# Designing a minibinder for a bacterial YdhG-like protein

The surface that this binder covers is a stretch of β-strands, with aromatic and small side chains, bordered by a short helix and polar loops. It belongs to a bacterial YdhG-like domain-containing protein. All structures and outcomes here come from a structural model, so they are plausible predictions that no experiment has checked.

Target sequence: MTAKPDSTKLTPEAQLRASIDKLDPKHQKLFRSVRAAVRKRFPTANELVYDYGHALVIGYSPEERGIDSILAIRGSAAGVSLYFNAGPKLPDPKRLLRGSGKQTRFIEVESASQLKHPDVEALIAAAIEQARVPLPSAASASKGKGRLIIKSDGAKKPPRRKPSKRRTEIKST

Starting binder, 64 residues in three helices: MSEEEERELRNALVHRVVIEALKEKLEKEGKSRREIVEEIKVVMKRLFPDLDEEMLEELIRQVL

Backbone model:
């Protein structure tokens, strides 16, 4: 290994945490829980993070390019949404998908448990099967988990914690 | 643009999500169409440095 990591940068997880902390506080916990559920479903997918100020997107990609992403989480002031590639072609008998664009459909997510509902599971499975570049198999599988990759420089260092006032010790004699 | 690039473009989910979000924000800020396109190009080149110019212009055209 001849390359050294740049030790002056935050870790990818710290950068993502800083990005999530910029979301409306009422959506931060939800975003983290939806991320955890999607990671569990796609353990070999890379997480590609795009922070562009008013919104935060994580694309789930078999490789390191966002163009190959099959699913995305978006966090914004409006809440947390799950976006599906090839959305108009997905079987959606319960009409869960929203969006009027030519290609993009999404679900508004109110809890991570929604990802376990059979109708949502079916949408996710269909999106995986329609993916142009397949996800690596966990059974091929000495690979381990996908990586977290920050695709933007938008996250600044978190502020240092506020200095706490030192407690005044009261001595009794 | 190659047939492979055209298929990639049709499946560029994250790119379209980002462009749509930028368009919505900049329209609410009252930016002109030209200003919106210019800012989208700047942000997209920074976020997706491996995206070639022809594909970026087509993605913008499809969303806007």
């Amino acid at each position: 290994m001849t390359a050294k990591p740049d030790s002056t940068k935050l870790t990818p997880e710290a950068q993502l945490r800083a990005s999530i902390d910029k979301l409306d506080p009422k959506h931060q916990k939800l975003f983290r829980s939806v991320r955890a559920a999607v990671r569990k479903r796609f353990p070999t997918a890379n997480e590609l993070v795009y922070d562009y100020g008013h919104a935060l997107v994580i694309g789930y990609s078999p490789e390191e390019r966002g163009i190959d992403s099959i699913l995305a989480i978006r966090g914004s002031a409006a809440g947390v949404s799950l976006y599906f590639n090839a959305g108009p072609k997905l079987p959606d008998p319960k009409r869960l998908l929203r969006g009027s664009g030519k290609q993009t459909r999404f679900i508004e997510v109110e809890s991570a448990s929604q990802l376990k509902h059979p109708d949502v599971e079916a949408l996710i499975a269909a999106a995986i099967e329609q993916a142009r570049v397949p996800l690596p198999s966990a059974a091929s599988a000495s690979k381990g988990k996908g990586r977290l990759i920050i695709k933007s420089d938008g996250a600044k260092k978190p502020p240092r914690r506020k200095p706490s006032k030192r407690r005044t010790e009261i001595k009794s004699t | 643009m190659s047939e492979e690039e055209e298929r990639e473009l049709r499946n560029a989910l994250v790119h379209r999500v980002v462009i749509e979000a930028l368009k919505e924000k900049l329209e609410k800020e009252g930016k002109s169409r030209r200003e919106i396109v210019e800012e989208i190009k700047v942000v997209m080149k920074r976020l997706f440095p491996d995206l070639d110019e022809e594909m970026l212009e087509e993605l913008i055209r499809q969303v806007l």

At the start, the binder's first helix lies across target Tyr50, Tyr52, Ile67 and Tyr83, with salt bridges near both ends. Each mutant is compared with the baseline, the best design so far. Every swap is in the binder.

## K28M, V43H, E58Y and Q62E

Q: What happens when these swaps are spread over all three helices?

A: The set is computed to be strongly favorable and becomes the baseline. None of the old side chains had a steady target contact. Now Met28 packs on target His54, and His43 both packs against and hydrogen-bonds to target Tyr52, as a polar ring can and valine cannot. Glu62 grazes target Gln103, while Tyr58 finds no lasting partner. The new contacts plausibly explain the gain, though no single swap can be credited.

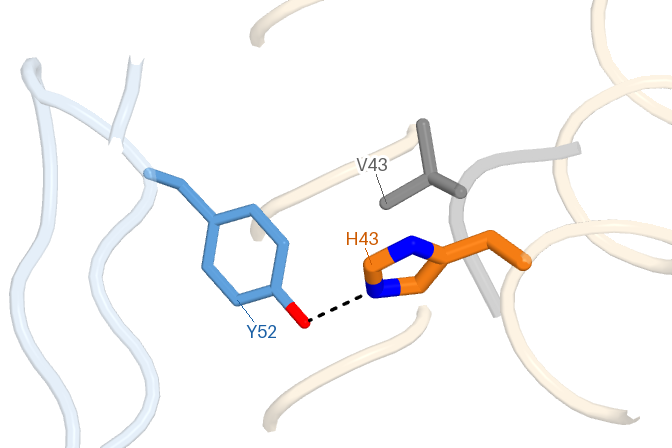
V43H beside target Tyr52, with the old side chain gray, the new one orange and the target blue. Here and below, any dashes link polar atoms that lie close in one sampled model; the text follows the consensus of the predictions, so the two can differ.

## M55Q and E62Q

Q: How do two glutamines in the third helix fare?

A: They are computed to be highly unfavorable. Position 55 has no steady target contact either way, and position 62 merely trades a light touch on target Gln103 for one on Lys102. Elsewhere, the binder loses the hydrogen bonds from His43 to target Tyr52 and from Asn11 to target Asn85. Replacing methionine might disturb the binder's own packing, but that is a guess.

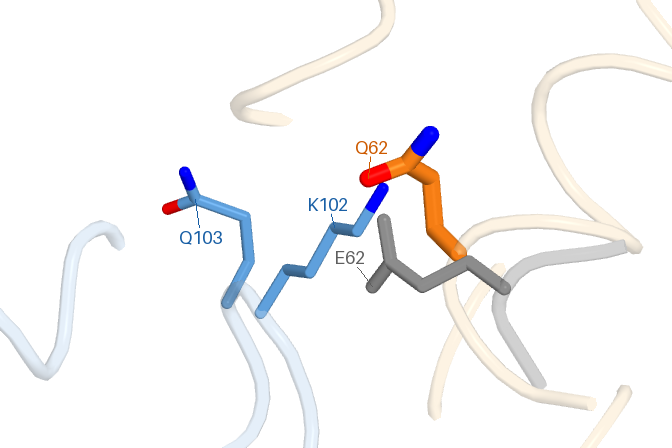
E62Q with target Lys102 and Gln103.

## R10F, L13Y, L47R and E62L

Q: What comes of two new aromatics in the first helix, plus L47R and E62L?

A: The result is computed to be very unfavorable, and the binder takes a different pose. Leu13 sat against target Leu71, Ala72, Tyr83, Phe84 and Asn85, whereas Tyr13 lies on Tyr50, Val57 and Ala72. Arg47 hydrogen-bonds to target Gln103, abandoning leucine's packing on Tyr50. Phe10 brushes target His54, and Leu62 meets target Lys156. Tyrosine may be too bulky for the original site.

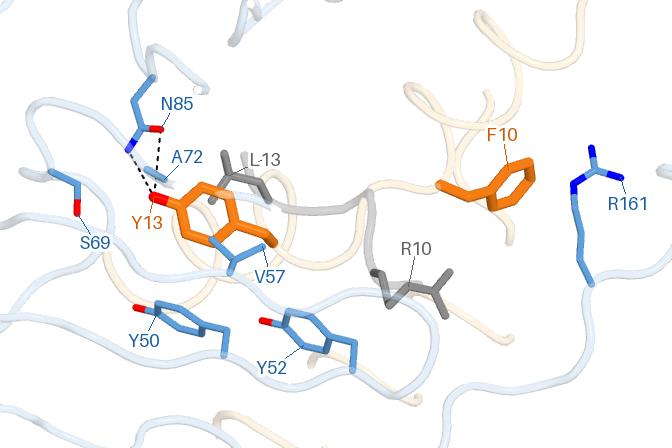
L13Y and R10F, with the old binder overlaid on the new pose, near target Tyr50, Tyr52, Val57, Ala72 and Asn85.

## E24D and R46N

Q: What do shorter side chains do in the first and second helices?

A: This pair is computed to be strongly unfavorable. Asp24 keeps the salt bridge to target Arg74 but loses glutamate's hydrogen bond and packing with His54. Asn46 removes a positive charge near target Lys157, which should be harmless. Reach may therefore matter at position 24 as well as charge.

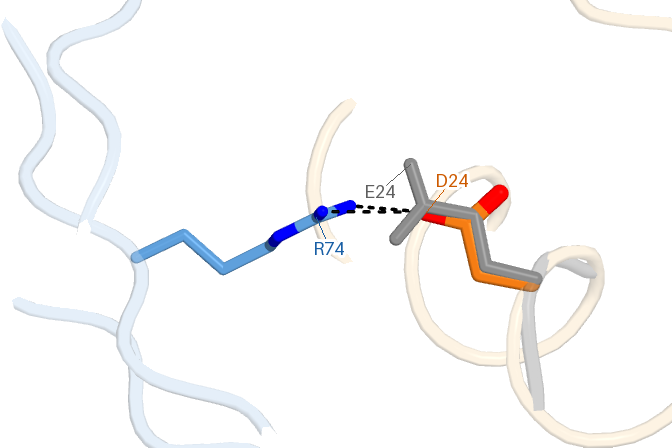
E24D and target Arg74, with the old binder overlaid on the new pose.

## N11D and E24M

Q: What if the first helix gains one acid and loses another?

A: The mutant is computed to be markedly unfavorable, and the model cannot place it reliably. In the baseline, Asn11 hydrogen-bonds to target Asn85, and Glu24 engages target His54 and Arg74. Aspartate lacks asparagine's hydrogen-bond donor and methionine cannot form a salt bridge, so either could be responsible.

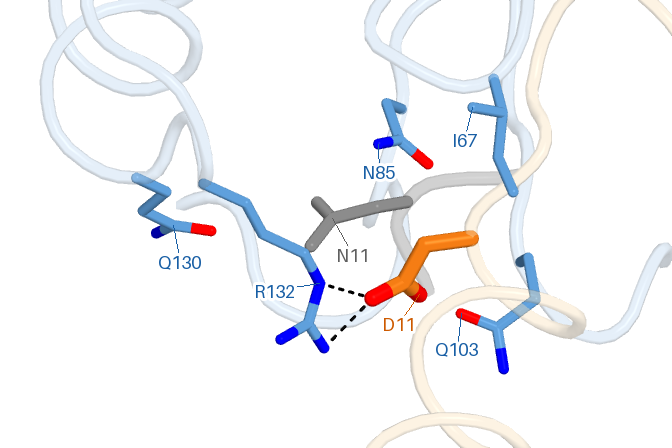
N11D with target Ile67, Asn85, Gln103 and Arg132.

## R16A and E24R

Q: How does the first helix respond to giving up one arginine and gaining another?

A: The change is computed to be unfavorable by a wide margin. Ala16 still packs on target Gln103. Arg24 hydrogen-bonds to target Tyr83, but glutamate's links to His54 and Arg74 are gone, and the pose shifts. A positive side chain probably suits the neighborhood of target Arg74 poorly.

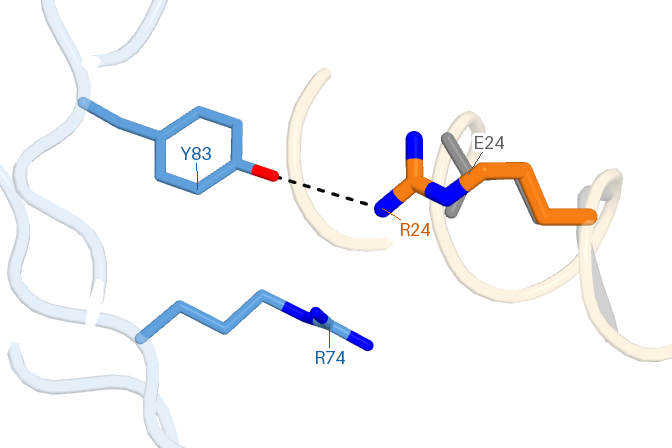
E24R near target Arg74 and Tyr83, with the old binder overlaid on the new pose.

## L13A and M55V

Q: What follows from smaller nonpolar residues in the first and third helices?

A: Together they are computed to be favorable, and both enter the baseline. Ala13 gives up leucine's contacts with target Leu71, Ala72 and Phe84, keeps Tyr83 and Asn85, and adds a backbone hydrogen bond to Asn85. The pose shifts, letting binder Arg10 form a salt bridge with target Asp68. A small side chain may let the helix sit closer. Val55 has no steady target contact, but could contribute through the fold.

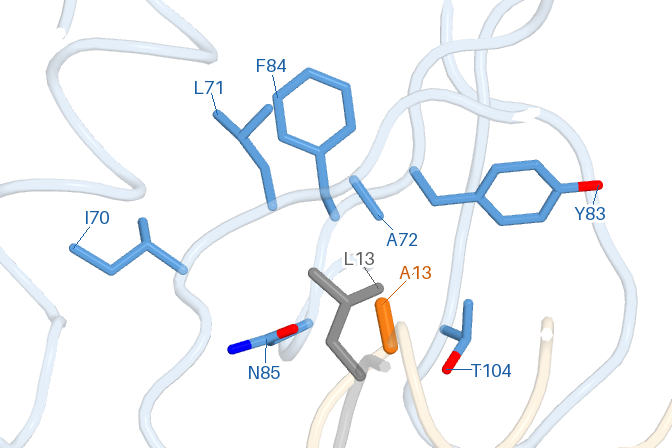
L13A with target Leu71, Ala72, Tyr83, Phe84 and Asn85.

## R7T and V18Y

Q: What is the effect of a threonine and a tyrosine in the first helix?

A: It is computed to be sharply unfavorable, with the binder docking differently. Val18 packed on target Tyr50 and Tyr52, while Tyr18 leaves Tyr50 and lies against Tyr52 and Ala55. Neither Arg7 nor Thr7 steadily touches the target. The likelier cause is a ring too large for valine's place.

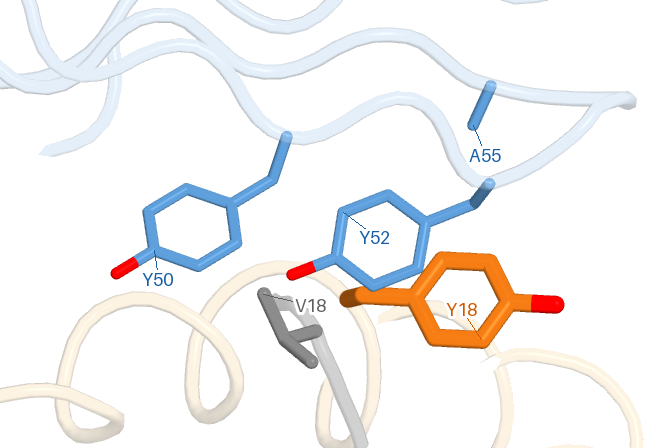
V18Y with target Tyr50, Tyr52 and Ala55.

## E3Y, H15D, R34K and E39R

Q: How do these swaps in the first two helices turn out?

A: The combination is computed to be heavily unfavorable. His15 packed on target Ile67, but Asp15 only skims Gly66 and Ile67. The pose shifts, and binder Arg10 loses its salt bridge to target Asp68. A carboxylate is a poor partner for isoleucine, which may contribute. The other swapped positions have no steady target contact before or after.

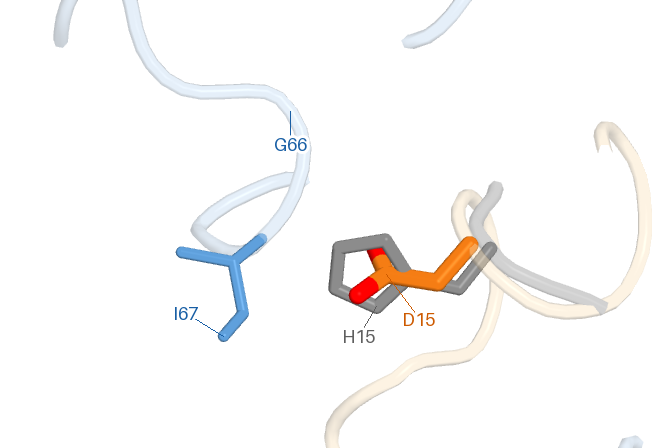
H15D with target Gly66 and Ile67.

## N11M, H15A, E53S and Y58E

Q: What happens with two swaps each in the first and third helices?

A: The mutant is computed to be roughly neutral, so the baseline stays. Met11 exchanges asparagine's hydrogen bond to target Gln103 for glancing contacts, Ala15 lets go of target Ile67, and Glu58 only brushes target Lys102, where tyrosine packed. Position 53 stays clear of the target. In the shifted pose, binder Arg16 hydrogen-bonds to target Gln103, perhaps offsetting the losses. His15's packing thus seems dispensable here.

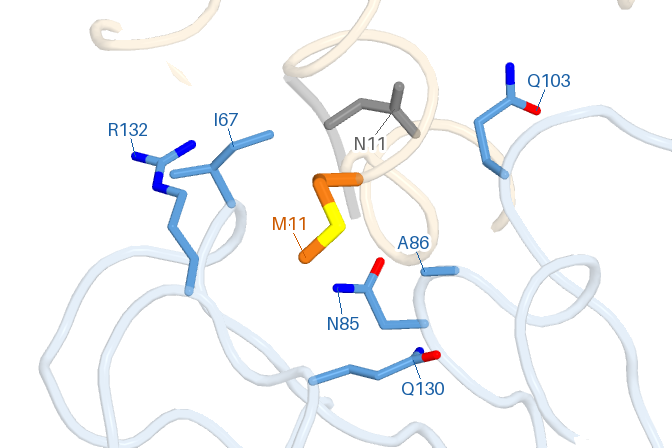
N11M with target Ile67, Asn85, Ala86, Gln103 and Arg132.

## E39D and R46E

Q: What do a shorter acid and a charge reversal do in the second helix?

A: They are computed to be very unfavorable. Neither original residue had a steady target contact, and afterward only Glu46 grazes target Arg161. The pose shifts, and binder Arg10 parts from target Ile67 and Asp68. Contacts at the swapped sites do not explain so large a loss.

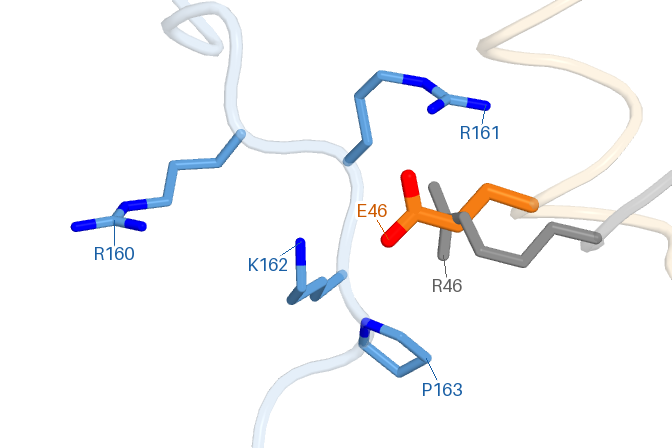
R46E with target Arg160, Arg161 and Lys162.

## K31R and E39D

Q: How do two swaps that preserve charge fare?

A: This pair is computed to be unfavorable. Arg31, in a binder loop, comes near the like charge of target Arg160, whereas Lys31 had no lasting contact. Asp39 stays clear of the target. Repulsion may play a part, as may aspartate's weaker tendency to form a helix, since both mutants carrying E39D lose ground.

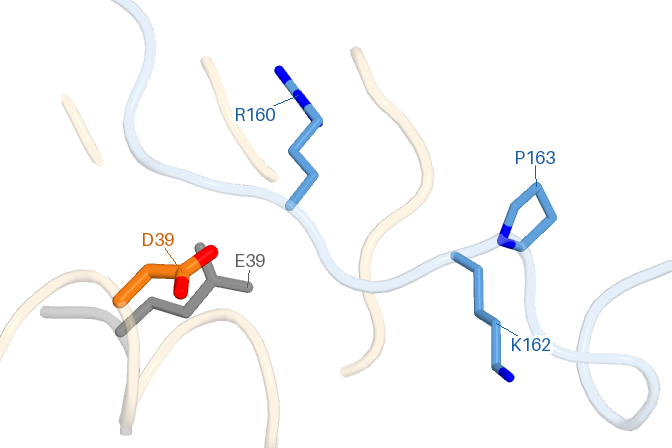
E39D with target Arg160, Lys162 and Pro163.

## V14L and V17A

Q: What if one valine in the first helix grows while another shrinks?

A: The exchange is computed to be favorable, and both swaps are kept in the baseline. Leu14 retains valine's contacts with target Gly66 and Ser69 and also reaches Tyr50, Gly59 and Ala72. Ala17 stays on target Val57 and Tyr83 but leaves Arg74. As the pose shifts, binder Arg10 trades its salt bridge to target Asp68 for a backbone hydrogen bond with Ala86. Leucine appears to fill a hollow lined by small residues, while alanine may help the helix settle.

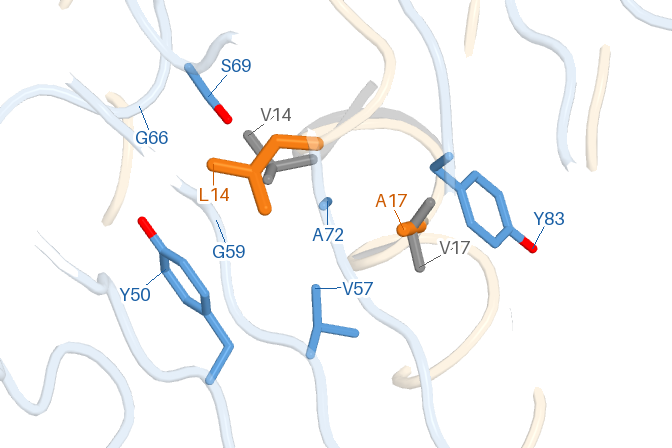
V14L and V17A with target Tyr50, Val57, Gly59, Gly66, Ser69, Ala72 and Tyr83.

## E6K, R16K, A17K and K25Q

Q: What results from three new lysines and a glutamine along the first helix?

A: The set is computed to be severely unfavorable and yields no trustworthy pose. E6K removes the acid that paired with target Lys102, and A17K puts a long, charged chain where alanine fitted against target Val57 and Tyr83. Both are plausible causes. The replaced Arg16 and Lys25 also packed on the target, at Thr104 and Tyr52 respectively.

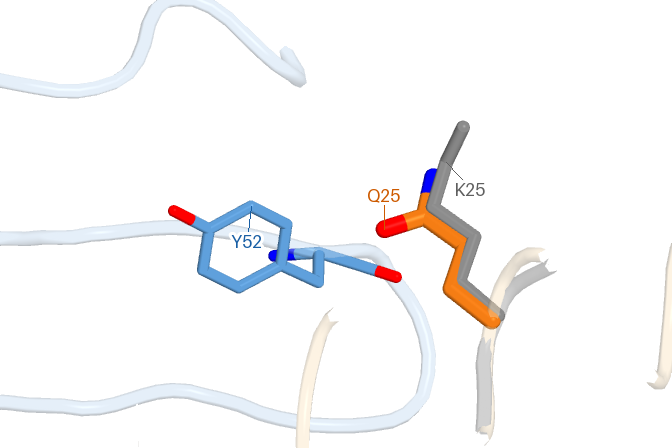
K25Q beside target Tyr52, with the mutant overlaid on the baseline pose.

## A12N and L14M

Q: How do asparagine and methionine fare midway along the first helix?

A: They are computed to be strongly unfavorable, although the contacts change little. Asn12 keeps alanine's backbone hydrogen bond to target Asn85, and Met14 keeps leucine's partners except target Gly59. Leucine's branched shape may fit better, and asparagine may weaken the helix, but the contacts alone hardly account for the drop.

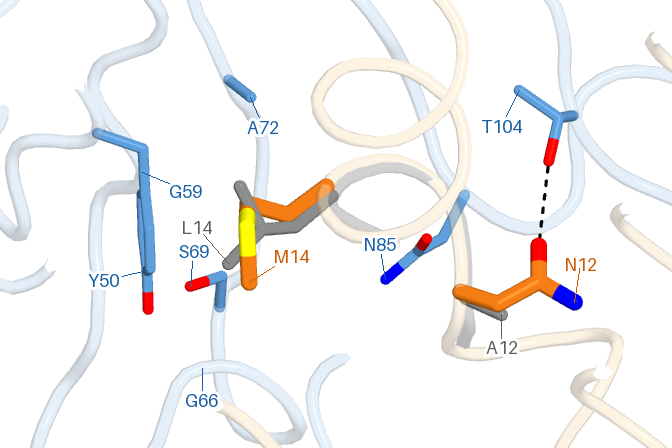
L14M and A12N with target Tyr50, Gly59, Gly66, Ser69, Ala72 and Asn85.

## V18W and E20D

Q: What do a tryptophan and a shorter acid do in the first helix?

A: The outcome is computed to be highly unfavorable, with no dependable placement of the binder. Val18 nestled among target Tyr50, Tyr52 and Val57, where tryptophan probably lacks room, echoing the mutant with Tyr18. Glu20 formed a salt bridge with target Arg74 and a hydrogen bond with Tyr83, and aspartate may be too short to do both.

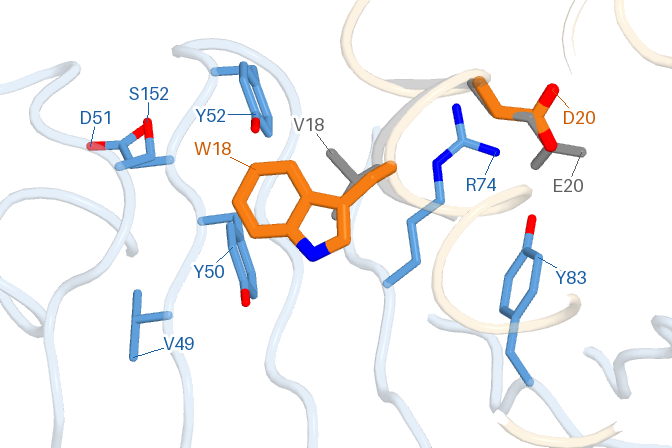
E20D and V18W near target Tyr50, Tyr52, Arg74 and Tyr83, with the mutant overlaid on the baseline pose.

## N11M and E20Q

Q: What happens when the first helix takes a methionine and trades an acid for its amide?

A: The two swaps are computed to be unfavorable. Gln20 still packs on target Arg74 but loses the salt bridge, along with the hydrogen bond to Tyr83. Met11 gives up only faint contacts. Since N11M also appeared in a neutral mutant, the lost charge is the likelier cause, though this is not isolated.

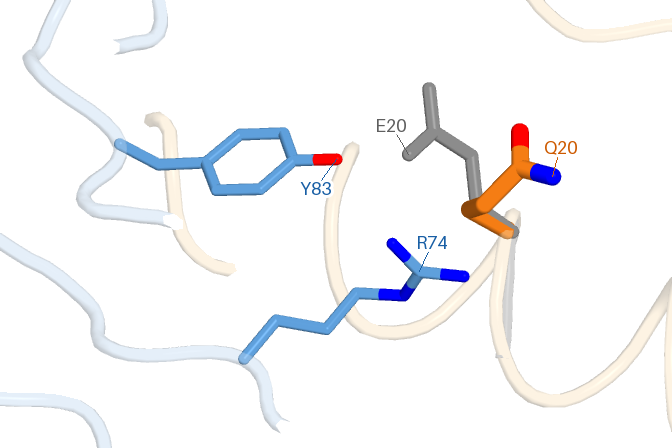
E20Q with target Arg74 and Tyr83.

## E6L, E8P, L14F and H43Y

Q: How does the binder take a leucine, a proline and two aromatic swaps?

A: This mutant is computed to be deeply unfavorable, and its pose is unresolved. Leu6 cannot keep the salt bridge to target Lys102, and proline may distort the helix where Glu8 packed on target Ile67. Phe14 may overfill leucine's hollow, while Tyr43 replaces the histidine that bonded to target Tyr52. Their effects cannot be separated.

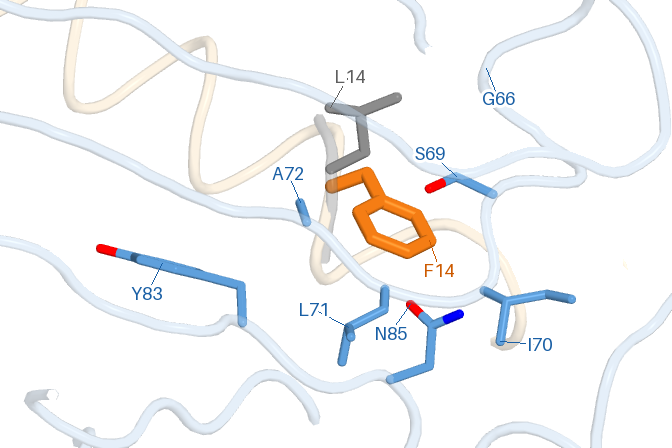
L14F near target Gly66, Ser69, Ala72 and Tyr83, with the mutant overlaid on the baseline pose.

## The resulting design

The best design carries L13A, V14L, V17A, K28M, V43H, M55V, E58Y and Q62E. It is computed to be far more favorable than the start, with a confidently predicted interface.

Final sequence: MSEEEERELRNAALHRAVIEALKEKLEMEGKSRREIVEEIKVHMKRLFPDLDEEVLEYLIREVL

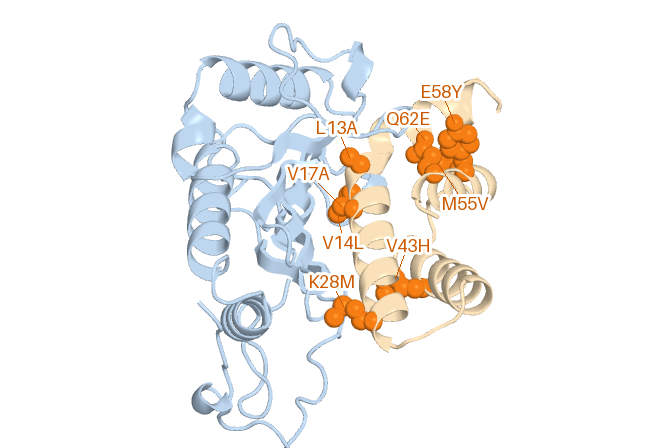
The final complex, with the target pale blue, the binder pale orange and side chains that differ from the start as orange spheres.

## What this target wants

The predictions favor a first helix with a closely fitted nonpolar face, although every swap was judged alongside others. That face has alanine at binder positions 13 and 17 against target Tyr83, leucine at 14 in the hollow by target Gly59 and Ala72, and compact valine at 18 against target Tyr50 and Tyr52.

Around it, they favor glutamates at binder positions 20 and 24 for target Arg74, and at 6 for target Lys102. Binder Met28 and His43 extend the interface over target His54 and Tyr52, while Leu47 and Phe48 cover target Tyr50.

The predictions argue against aromatics at binder positions 13, 14 and 18, lysine at 17, and shortening or neutralizing the glutamates that face target Arg74. Even swaps away from the interface call for care, since some accompany large computed losses.